# A nanobody against an Escherichia papain fold toxin domain

A loop tyrosine, flanked by an arginine and a leucine from the nanobody, marked this site on a papain fold toxin domain-containing protein from Escherichia. Every structure and binding verdict here was predicted, and none was measured.

Target sequence: MSDKFKQLFQCDKFAAALKSKMQQAGVNGEHLILETKNKQGAFGNIWSDRIGKNIATNGHHEAIKVGDTVFDNMNPSGIKYEDWLNDIYSPGEYTITPSRF

Starting nanobody: EVQLVESGGGVVQPGGSLRLSCAASGFTFSSSIMHWVRQAPGKGPEWVSSIRPNGNFALYADSVKGRFTISRDNSKNTLYLQMNSLRPEDTALYYCARTVPREPGAGEITVELGYSSQGTLVTVSS

Computed backbone of the complex, before any changes:
Amino acid sequence: MSDKFKQLFQCDKFAAALKSKMQQAGVNGEHLILETKNKQGAFGNIWSDRIGKNIATNGHHEAIKVGDTVFDNMNPSGIKYEDWLNDIYSPGEYTITPSRF
Amino acid sequence: EVQLVESGGGVVQPGGSLRLSCAASGFTFSSSIMHWVRQAPGKGPEWVSSIRPNGNFALYADSVKGRFTISRDNSKNTLYLQMNSLRPEDTALYYCARTVPREPGAGEITVELGYSSQGTLVTVSS
């Protein structure tokens, strides 16, 4: 499995596992889904300044937000929501859609 | 309102160089991530490069890395693209764009690009 697939695969599994554990513990939160509008070529890239590389190349990333803290496979100990928003970006247009749980 | 006006395009031979400029007005240029995007005839848009507001960090498409250099002069509200070792496949209409500021406090986040309307044409041909 390439590094790209492991990173993508890990974000989905990380978010799903964390959401499940929080639901079992009665903790409410939001499942955040980032989707780029254009997924072709570099427009599907999602970059992290802190990590210094693309954390996705298929235009898709997931995270869990509890209060003002975001957890994802690249920030498993948590990061402030505004810091996470400023750390990631794509060359194209994208949305981040919350779903409550 | 926001204006982005490119210049510096032209016809060059393979291996040649061009420097594109993008004059910006109507927004706080020094706070904006800026981009170069190109579109070849009959093709979809292709991201070329992006630069952080303070100019300290830049990203490039693999197809141009090592040949193109993005830069900015915040005192002149101007974005640049130095293009060296040009190839026929670099032939395109080049647009600059800015990342539109996101709405604070919104639940769903939407991040959009604001493109120039015109672009500047680069033609690389023998």

Numbering is sequential along each chain and follows no antibody scheme. That tyrosine, target Tyr89, met binder Arg52 and Leu59, while binder Trp47 lay against target Ala42, Phe43 and Pro91. Residues 109 to 113 of the binder's CDR3 loop ran alongside target residues 92 to 96. Each variant was built on, and compared with, the best design so far, called the template.

## Leu113Arg

Binder Leu113 rested against target Gly92 and Glu93, with a backbone hydrogen bond to the latter. With arginine there, predicted binding was sharply reduced. No reliable pose emerged, suggesting that a possible charge pair with Glu93 could not replace leucine's fit.

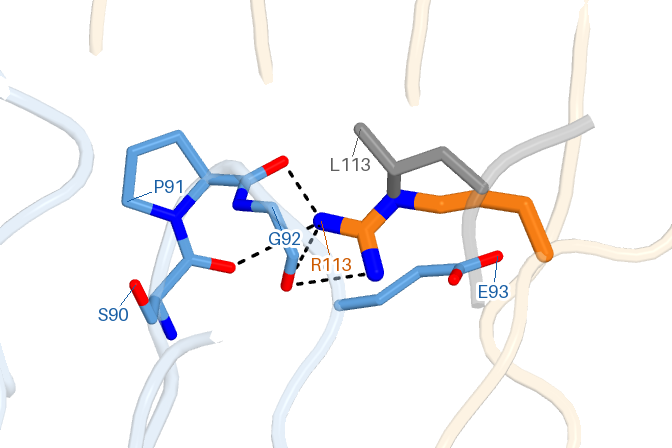
Leu113Arg beside target Gly92 and Glu93, with the old side chain gray, the new one orange and target residues blue. Dashes in these pictures mark polar contacts in a single prediction; the text counts only contacts that most of the models share.

## Glu108Trp

Tryptophan replaced binder Glu108, which hydrogen-bonded to target Thr97. The substitution was expected to hurt badly. The complex could not be placed with confidence, perhaps because the indole was too bulky here.

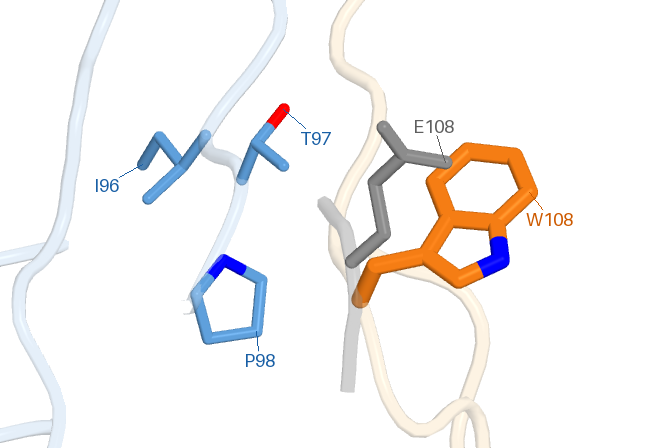
Glu108Trp with target Ile96, Thr97 and Pro98.

## Arg52Val

Binder Arg52, which formed a salt bridge with target Asp49 and leaned on Tyr89, became valine. This variant was predicted to bind far more weakly. Its docking was uncertain, plausibly because a short, neutral side chain left Asp49 without a partner.

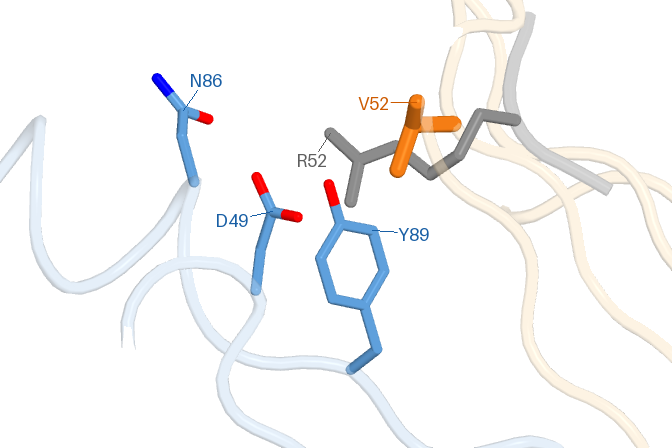
Arg52Val with target Asp49, Asn86 and Tyr89.

## Arg52Lys

Lysine was next to replace binder Arg52 beside target Asp49 and Tyr89. Predicted binding was essentially unchanged, and the template kept arginine. Lysine preserved the salt bridge but lost the tyrosine contact, pointing to charge as the main requirement.

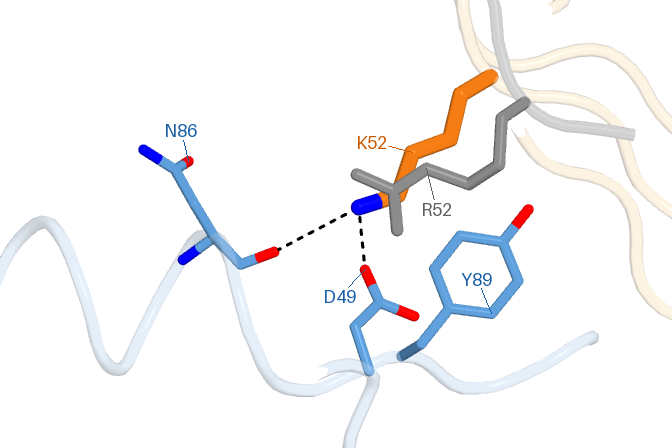
Arg52Lys with target Asp49, Asn86 and Tyr89.

## Gly107Ile

Binder Gly107 only grazed target Tyr81, Ile96 and Pro98. Isoleucine in its place underperformed severely in silico and gave no convincing complex. The loop may have needed glycine's small size or backbone freedom.

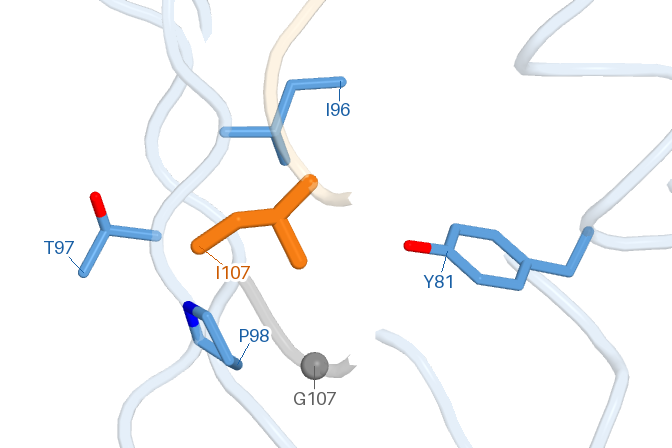
Gly107Ile laid onto the earlier pose, near target Tyr81, Ile96 and Pro98.

## Val111Asn

Asparagine replaced binder Val111, which sat against target Tyr94 and hydrogen-bonded with it backbone to backbone. The change was expected to reduce affinity greatly. The binding mode became unclear, possibly because a polar amide suited the aromatic neighbor poorly.

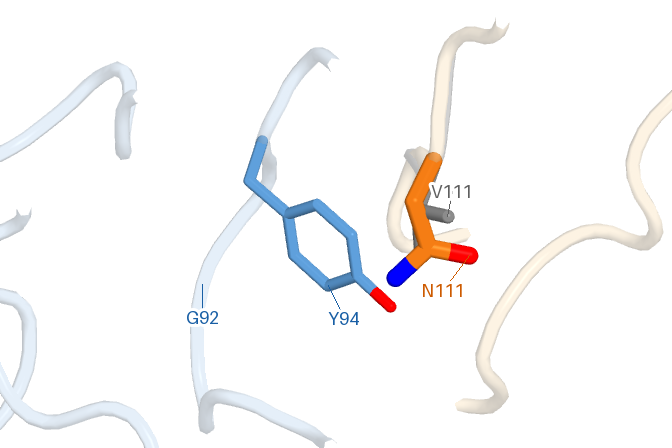
Val111Asn with target Gly92 and Tyr94.

## Val111Trp

The same binder valine, nestled against target Tyr94, became tryptophan. Predicted binding fell steeply, and no dependable pose remained. Hydrophobicity alone was apparently insufficient, and size probably mattered too.

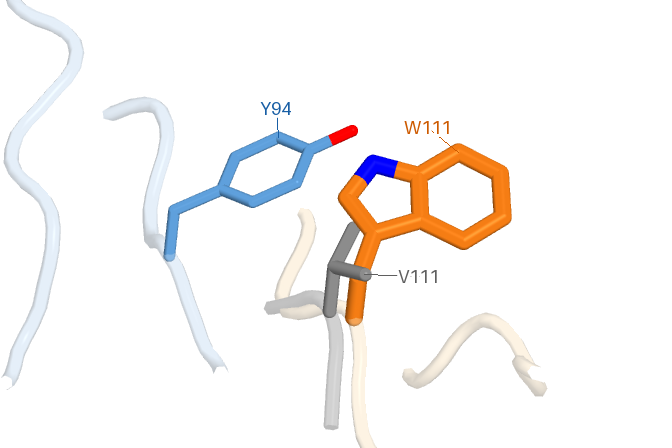
Val111Trp with target Tyr94.

## Arg52Gly

Glycine removed the side chain through which binder Arg52 reached target Asp49 and Tyr89. The variant was predicted to bind much more weakly. As with valine, the pose was unresolved, consistent with a need for positive charge here.

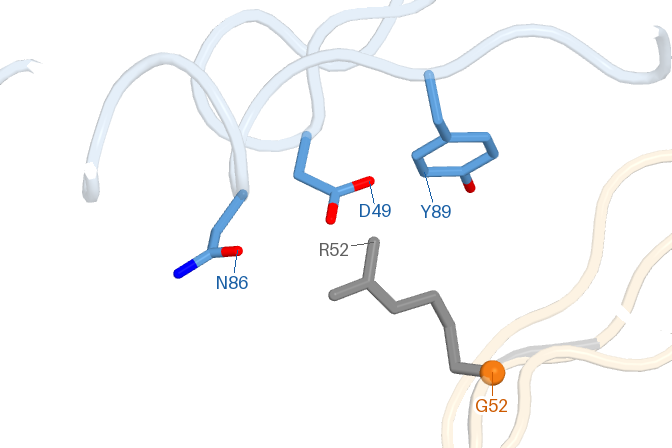
Arg52Gly laid onto the earlier pose, near target Asp49 and Tyr89.

## Phe57Thr

Binder Phe57, whose ring lay against target Trp47, became threonine. Predicted binding improved, and this variant became the template. Thr57 contacted target Asp49 instead. A small polar side chain may have suited the edge of the salt bridge better than a phenyl ring, although no new hydrogen bond appeared.

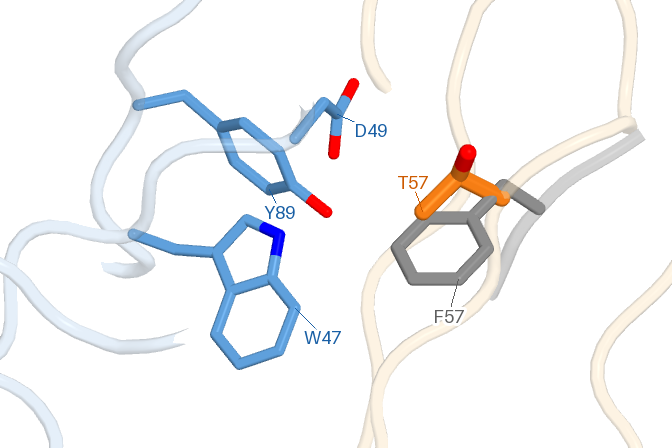
Phe57Thr with target Trp47, Asp49 and Tyr89.

## Val111Leu

Leucine replaced binder Val111, still paired with target Tyr94. This substitution was expected to hurt severely, and it left the docking in doubt. Together with asparagine and tryptophan, it suggested a need for valine's compact, beta-branched shape, which favors an extended backbone.

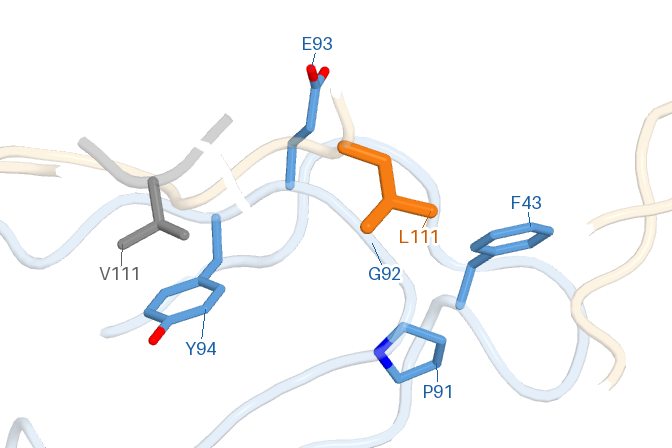
Val111Leu laid onto the earlier pose, near target Phe43, Pro91 and Tyr94.

## Leu113Arg on the Phe57Thr template

Arginine was tried again at binder Leu113, which still touched target Gly92 and Glu93. The variant underperformed by a wide margin in silico. Again no trustworthy pose formed, so Thr57 had evidently not made arginine tolerable.

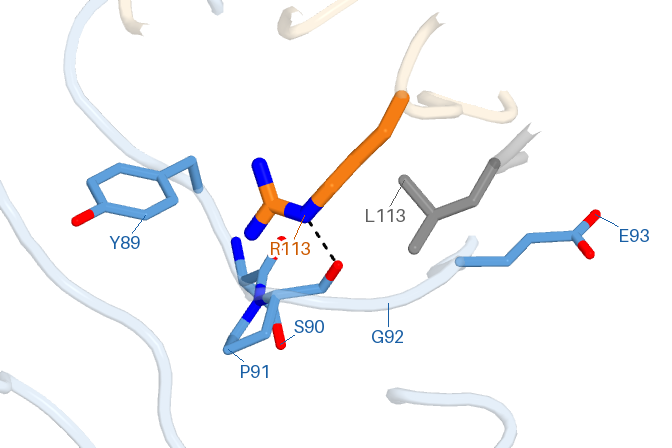
Leu113Arg with target residues Tyr89 through Glu93.

## Ile109Pro

Binder Ile109 met target Ile96 through both packing and a hydrogen bond between their backbones. Proline there was expected to reduce affinity drastically. The complex was poorly defined, probably because proline lacks an amide hydrogen and disrupts strand pairing.

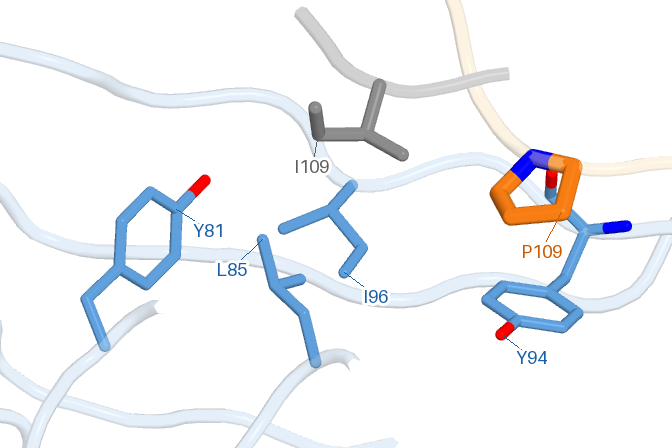
Ile109Pro laid onto the earlier pose, near target Tyr81, Leu85, Tyr94 and Ile96.

## Glu108Ile

Isoleucine replaced binder Glu108, the hydrogen-bonding partner of target Thr97. The variant was predicted to bind more tightly, making Phe57Thr + Glu108Ile the template. Ile108 merely brushed target Thr95, Ile96 and Pro98, while binder Arg102 lost its salt bridge to target Glu82, its packing against Leu85 and its hydrogen bond to Asn86. These contacts did not explain the gain. Beta-branched isoleucine may have steadied the extended backbone in a way that glutamate and tryptophan did not.

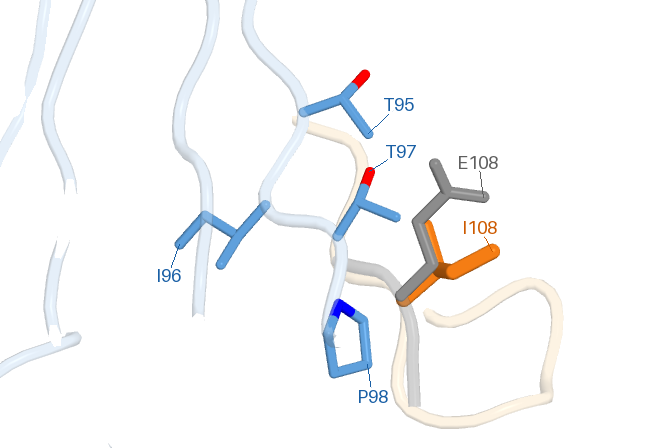
Glu108Ile with target residues Thr95 through Pro98.

## Ser50Trp

Binder Ser50, in only light contact with target Tyr89 and Pro91, became tryptophan. Predicted binding was reduced. The indole pressed against target Trp47 and Tyr89, and binder His35 and Thr99 gained hydrogen bonds to that tyrosine. However, binder Arg52 and Leu59 lost their packing against it, as did Leu113 against target Gly92. The large ring seemed to disturb an arrangement worth more than the contacts it added.

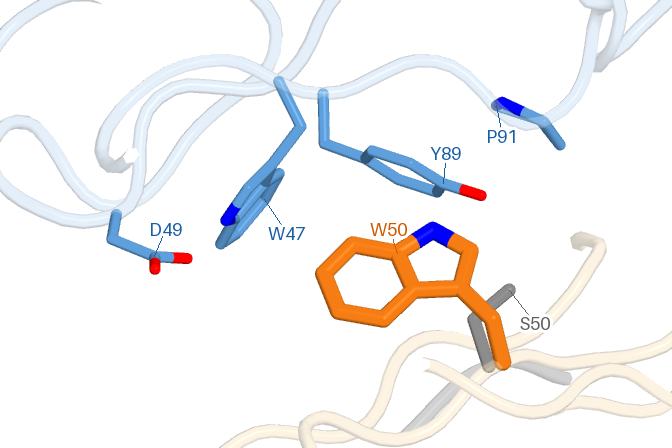
Ser50Trp with target Trp47, Asp49, Tyr89 and Pro91.

## Leu113Pro

Proline took the place of binder Leu113 against target Gly92 and Glu93. Far weaker binding was predicted, with no settled pose. Proline probably sacrificed both leucine's packing and the backbone hydrogen bond to Glu93.

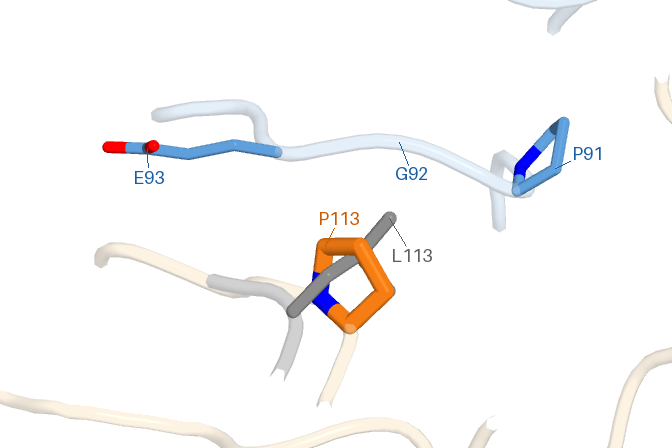
Leu113Pro with target Pro91, Gly92 and Glu93.

## Thr110His

Histidine replaced binder Thr110, which in this template only skimmed target Tyr94 and Thr95. The variant underperformed in silico. His110 settled against Thr95 and binder Ser50 against target Tyr89, so the contacts gave no clear cause. Losing a beta-branched residue may have weakened the strand.

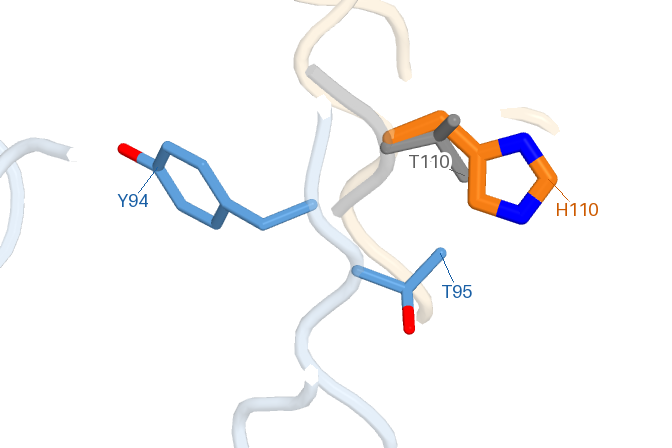
Thr110His with target Tyr94 and Thr95.

## Leu113Arg on the Phe57Thr + Glu108Ile template

Binder Leu113, still lying on target Gly92 and Glu93, was once more changed to arginine. Predicted binding was greatly reduced. Arg113 found no consistent partner, and binder Glu112 lost its contact with target Glu93, suggesting that leucine had helped anchor this end of the segment.

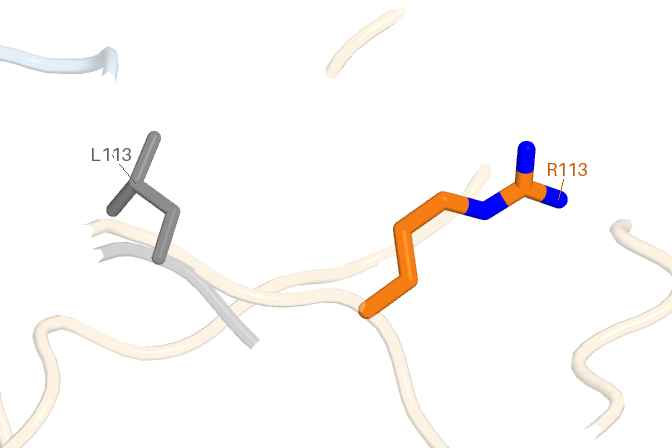
Leu113Arg with the old binder laid onto the new pose and no target residue near enough to draw.

## Leu113Tyr

Tyrosine replaced binder Leu113 at its contact with target Gly92 and Glu93. The substitution was expected to reduce affinity markedly. Tyr113 kept the backbone bond to Glu93, lay against it and target Pro91, and hydrogen-bonded to the Pro91 backbone. Only the Gly92 contact was lost, which hardly explained so large a drop, though leucine may have fitted this loop more closely than a rigid ring could.

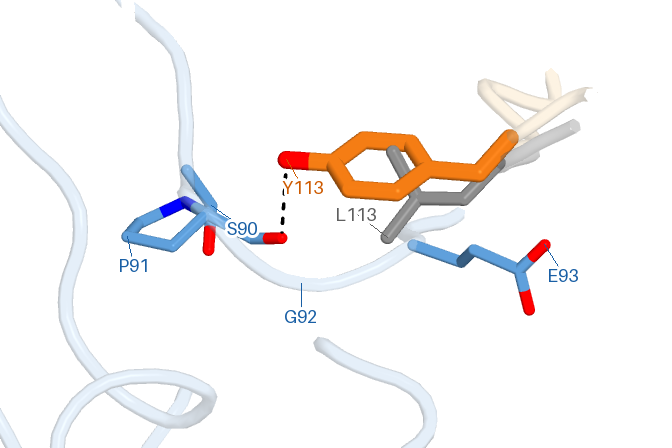
Leu113Tyr with target residues Ser90 through Glu93.

## The final design and what the target wants

The best design was Phe57Thr + Glu108Ile, predicted to bind far more tightly than the starting nanobody, with a confidently modelled interface.

Final sequence: EVQLVESGGGVVQPGGSLRLSCAASGFTFSSSIMHWVRQAPGKGPEWVSSIRPNGNTALYADSVKGRFTISRDNSKNTLYLQMNSLRPEDTALYYCARTVPREPGAGIITVELGYSSQGTLVTVSS

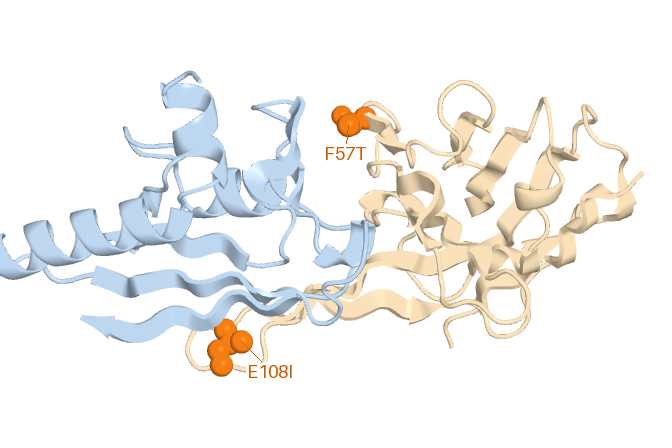
The final complex, with the target pale blue, the binder pale orange and the side chains changed by Phe57Thr + Glu108Ile as orange spheres.

The predictions favored an extended binder segment in which Ile109 and Val111 paired with the backbone of target Ile96 and Tyr94, and Leu113 covered target Gly92 and Glu93. Valine at 111 and leucine at 113 outperformed every replacement tried in silico. Beta-branched residues were also preferred at binder positions 108 and 110, perhaps more for backbone shape than for contact.

Near target Asp49, the predictions favored a long, positively charged side chain at binder position 52, either arginine or lysine, and threonine over phenylalanine at 57. Binder Ile33, Pro45, Trp47 and Leu59 supplied hydrophobic packing around the target's aromatic residues, though none was varied.

The models argued against proline in the paired segment, large side chains at binder positions 50 and 107, tryptophan at 108 and loss of the charge at 52. Extra contacts alone were a poor guide, since several variants gained them and were still predicted to bind more weakly.